Student: The target is the Phage-Barnase-EndoU-ColicinE5/D-RelE like nuclease 3 domain-containing protein from Eubacteriales: MNSHDNLFPVGIYNSLFNKILSITLPCGKIYQSGGLHKHISNRHPDCLKYLNSIPDIIDSPDYIGINPHEAKSIELVKKYDSNILVGIKLDLSKNYLYVASLYEISDAKVNRRLHGGRLKPFKKC

The starting nanobody, numbered sequentially along its chain, is: DVQLQESGGGLVQAGGSLRLSCAASGSILDFVYMGWWRQAPGKEREFVARIGSAGYTRLADSVKGRFTISIDSAENTLALQMNRLKPEDTAVYYCFAYDVGYYWGQGTQVTVSS

All structures and mutation effects here are predicted rather than measured.

How would you describe the impact of the binder mutation D30Q?

Tutor: Negligible, by the prediction, so the starting design remains our template. Either residue makes a backbone hydrogen bond to the target's K29, which may explain the tolerance. The binder's Y98 loses its hydrogen bond to target D59.

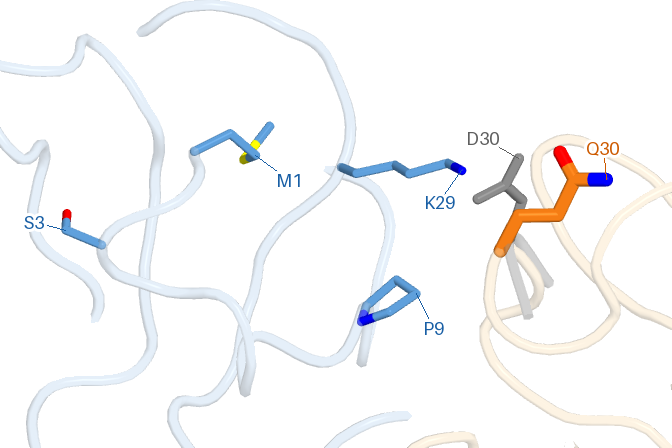
D30Q near target M1, S3, P9 and K29, with the old side chain gray, the new one orange and target residues blue. The close-ups each come from a single predicted structure, whose polar contacts are dashed; the text counts only contacts that most of the models share.

Student: I need a binder at least as good as the template. Does A54L clear that bar?

Tutor: Yes, it is predicted to surpass it, and becomes the template. In CDR2, alanine touches only the target's F8, while leucine also reaches Q32. The longer hydrophobic side chain probably covers these strand residues better.

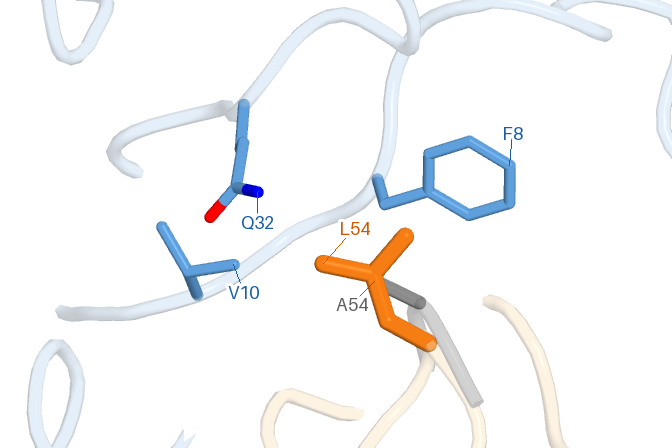
A54L beside target F8, V10 and Q32.

Student: What's the effect of S53G with R58K?

Tutor: Neutral, as modelled, so the template stays. Glycine gives up serine's packing and hydrogen bond with target P9 and only grazes F8. Lysine preserves arginine's positive charge and salt bridge to target D56. The bond from binder Y98 to target D59 disappears.

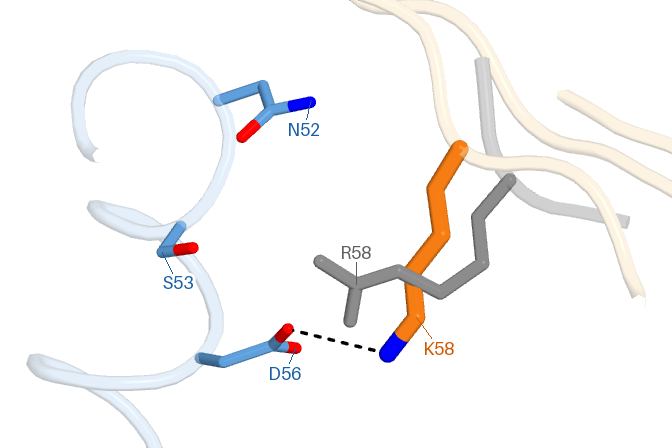
R58K beside target N52, S53 and D56.

Student: Any binding benefit from T57Q with V100M?

Tutor: No predicted benefit or harm, so neither is kept. Glutamine retains the backbone hydrogen bond to target N52. In CDR3, methionine rests against target I12 and G28, where valine only brushes I12. Binder Y56 gains contact with target Q32, but losses at target P9 and D59 may offset the gains.

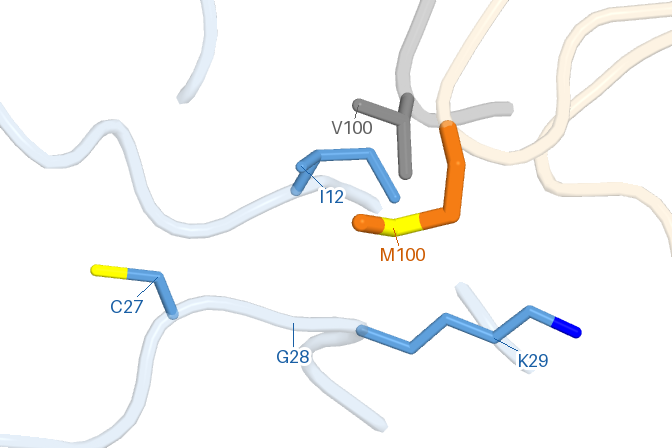
V100M beside target I12, C27, G28 and K29.

Student: Could L54F with T57I give a tighter hold?

Tutor: No, a looser hold is predicted, and the template stands. Phenylalanine extends beyond target F8 and Q32 to S33, G34 and H37, while isoleucine loses the backbone bond to target N52. Either mutation could be responsible; touching more residues doesn't guarantee improvement.

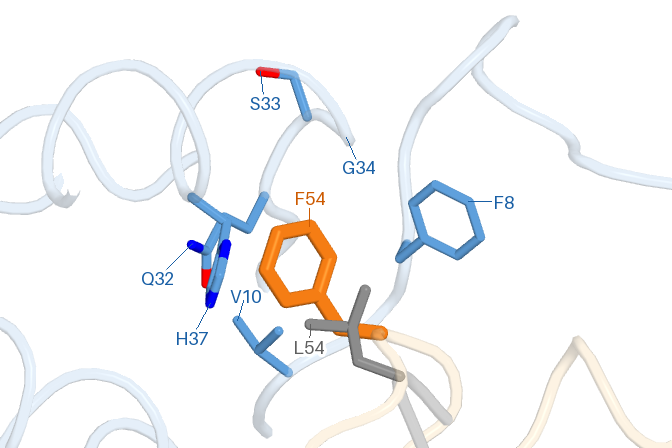
L54F among target F8, Q32, S33, G34 and H37.

Student: Would the mutant with L54I and Y56V bind better or worse than the template?

Tutor: Far worse, the prediction says, so it is dropped. In the template, L54 meets target F8 and Q32, and Y56 meets target L51 and N52. These beta-branched replacements might lack the reach, but the mutant can't be placed reliably, so there are no contacts to check.

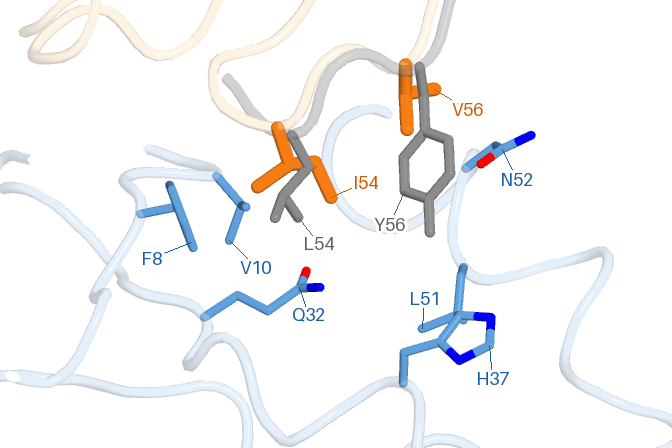
L54I and Y56V with target F8, Q32, H37, L51 and N52.

Student: How would you describe the impact of V32I with S53G?

Tutor: Positive, by the prediction, and both enter the template. In CDR1, isoleucine covers the same target residues as valine, P9 through I12 and P55, perhaps filling this largely nonpolar patch more snugly. Glycine again gives up target P9. Binder Y56 gains target H37, while Y98 eases off target I12. Neither mutation alone can take the credit.

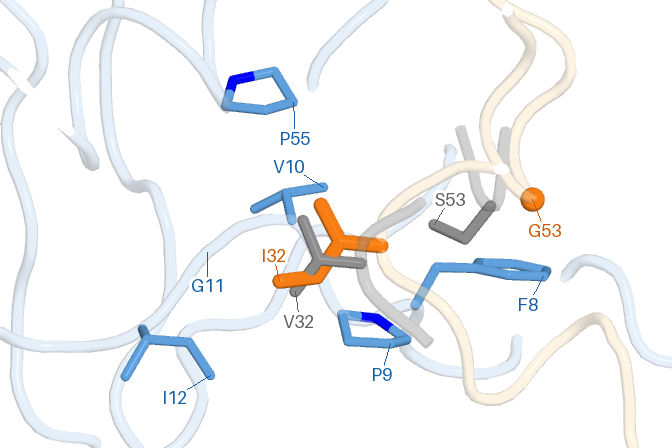
V32I and S53G beside target F8 through I12 and P55.

Student: Is the mutant with I32V and L54A at least as good as the template?

Tutor: No, it is predicted to fall far short, so I32 and L54 stay. Valine loses target P55 and alanine loses target Q32, while binder Y56 trades target H37 for Q32. Shrinking both hydrophobic side chains plausibly leaves the interface underfilled.

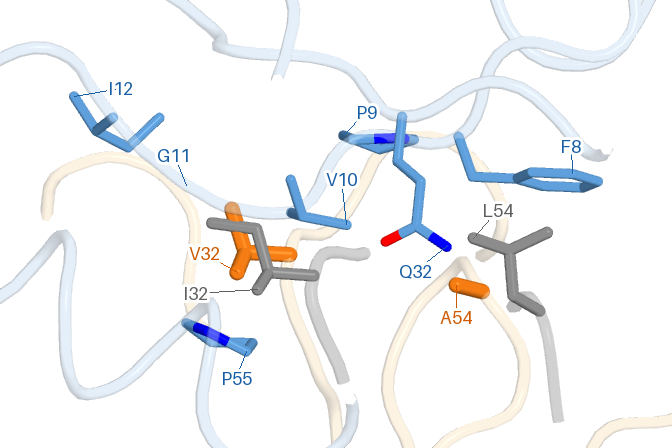
I32V and L54A beside target F8 through I12, Q32 and P55.

Student: Briefly, what's the effect of L29I with Y98Q?

Tutor: Strongly negative, as computed, so neither is kept. Leucine sits against target F8, whereas isoleucine only skims F8 and P9. Tyrosine has a marginal contact with target D59, and glutamine has no lasting partner. Binder R50 and T57 also lose their hydrogen bonds to target N52, and Y56 loses target H37, suggesting a wider disturbance.

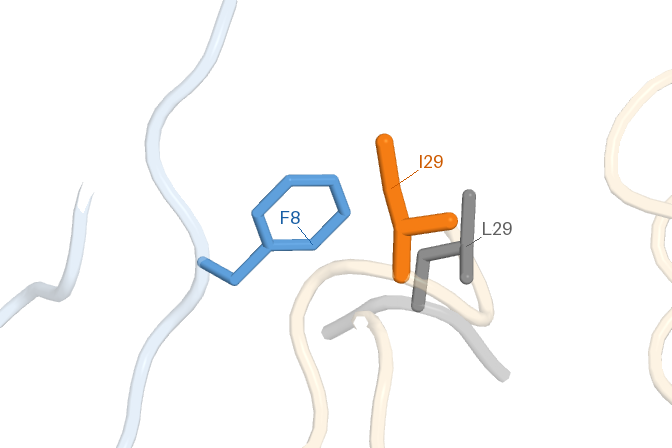
L29I beside target F8.

Student: Any binding benefit from L54M with Y98V?

Tutor: None. The pair is a large predicted liability and is dropped. Methionine keeps target F8 but exchanges Q32 for G34, and valine loses tyrosine's faint touch on target D59. These modest changes don't readily explain so large a decline.

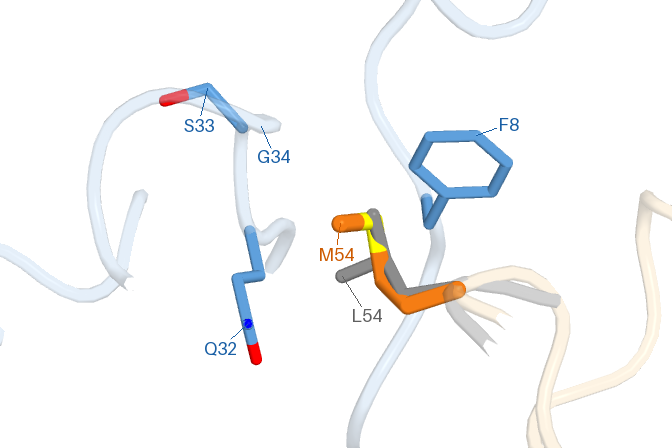
L54M beside target F8, Q32, S33 and G34.

Student: Could L54A alone tighten the hold?

Tutor: No, the modelled hold is looser, so leucine stays. Alanine keeps target F8 but no longer reaches Q32. The decline is smaller than when I32V accompanies it, which suggests that the binder's I32 contributes too.

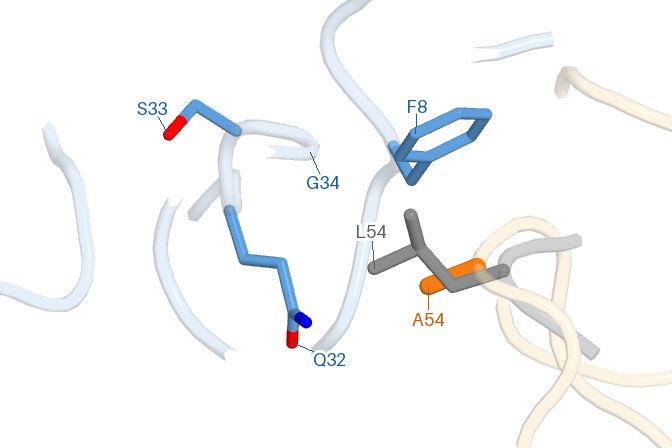
L54A beside target F8, Q32, S33 and G34.

Student: Would R58K with V100F bind better or worse than the template?

Tutor: Better, according to the prediction, and this mutant becomes the template. Lysine keeps the salt bridge to target D56 and adds packing against N52. Where valine hardly reaches target I12, phenylalanine lies across I12, G28 and K29. Its broad ring is a plausible source of the gain, though neither mutation appears alone.

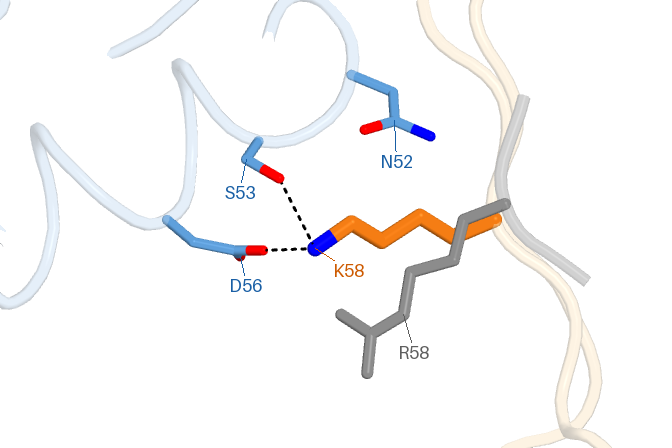
R58K near target N52, S53 and D56.

Student: How would you describe the impact of F31L with T57H?

Tutor: Negligible, as predicted, so the template is unchanged. Either residue at binder position 31 only grazes target P9. Histidine keeps the bond to target N52, which uses the backbone and so needn't depend on threonine. Binder F100 loses target G28 without evident cost.

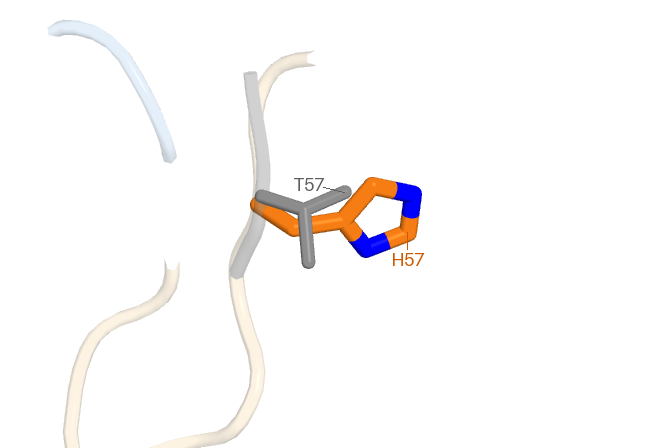
T57H, with no target residue close enough to be drawn.

Student: Does Y56L at least match the template?

Tutor: No, its predicted binding falls short, so tyrosine stays. Leucine still contacts target L51 and N52 but misses H37. The longer aromatic side chain seems better at spanning these helical residues.

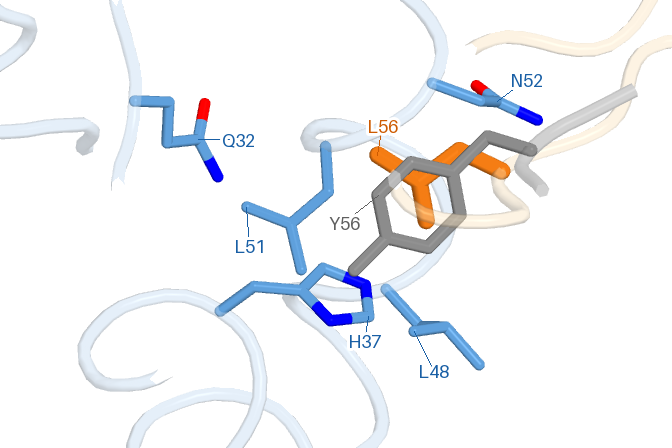
Y56L among target Q32, H37, L48, L51 and N52.

Student: What's the effect of Y98R?

Tutor: Positive, as modelled, and arginine joins the template. Tyrosine only skirts target I12 and D59, whereas arginine forms a salt bridge with D59. A long, positively charged side chain probably suits this acidic spot, offering a pairing that glutamine and valine cannot.

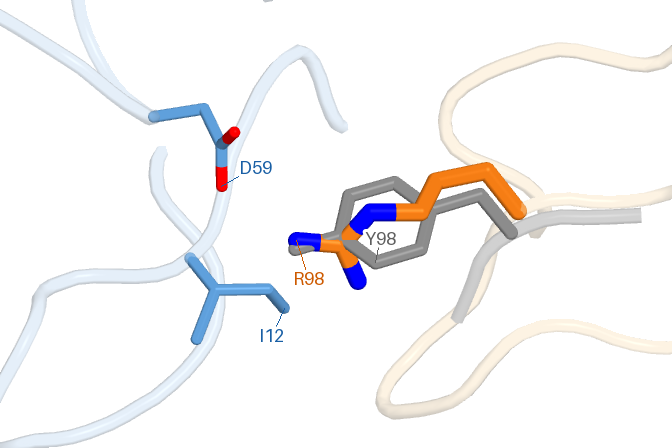
Y98R beside target I12 and D59.

Student: Any binding benefit from R50T?

Tutor: None. It's a major predicted liability, so R50 stays. Arginine makes a salt bridge to target D56 and a hydrogen bond to the backbone of N52. Threonine, short and uncharged, makes no consistent contact, which likely explains much of the loss. Binder L29 also comes away from target F8.

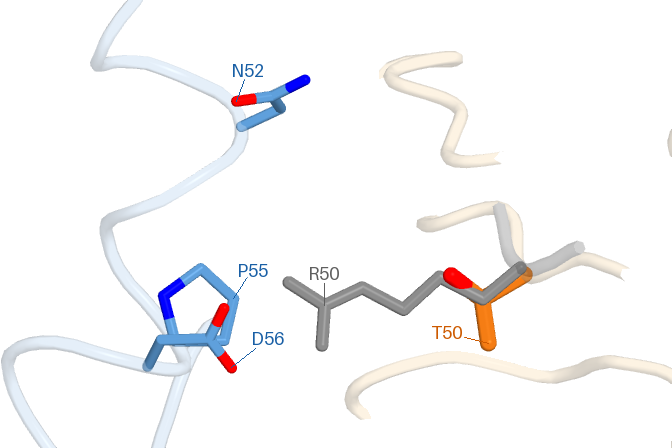
R50T near target N52, P55 and D56.

Student: Which design is best overall?

Tutor: The one carrying V32I, S53G, A54L, R58K, Y98R and V100F. It has a confidently modelled interface and is predicted to bind far better than the start: DVQLQESGGGLVQAGGSLRLSCAASGSILDFIYMGWWRQAPGKEREFVARIGGLGYTKLADSVKGRFTISIDSAENTLALQMNRLKPEDTAVYYCFARDFGYYWGQGTQVTVSS

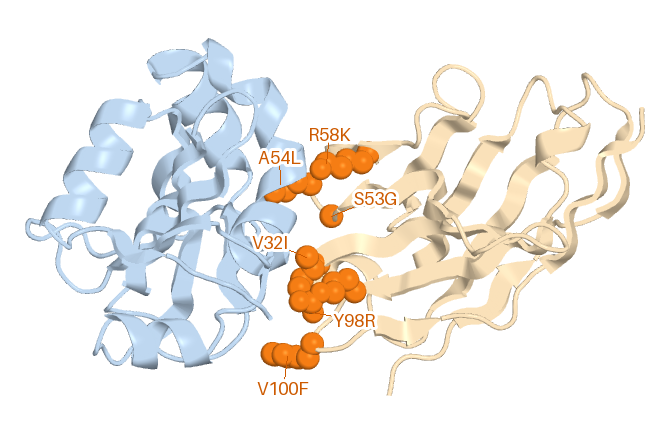
The final complex, with the target pale blue, the binder pale orange and side chains that differ from the start as orange spheres.

Student: What does this target want from a binder?

Tutor: The predictions favor positive charges facing its acidic helix: binder R50 and lysine or arginine at 58 for target D56, and R98 for target D59. They also favor well-fitted hydrophobic side chains: I32 on target P9 through I12 and P55, L54 on target F8 and Q32, aromatic Y56 on target H37, L51 and N52, and possibly F100 on target I12, G28 and K29.

Around these, binder L29 and Y33 touch target F8 and P55, respectively, and binder D99 forms a salt bridge with target K29. Binder positions 30 and 57 bond through the backbone and tolerate some changes.

The predictions argue against shortening R50, L54 or Y56. With less certainty, since the mutations come in pairs, they also disfavor phenylalanine, isoleucine or methionine at 54, and glutamine or valine at 98.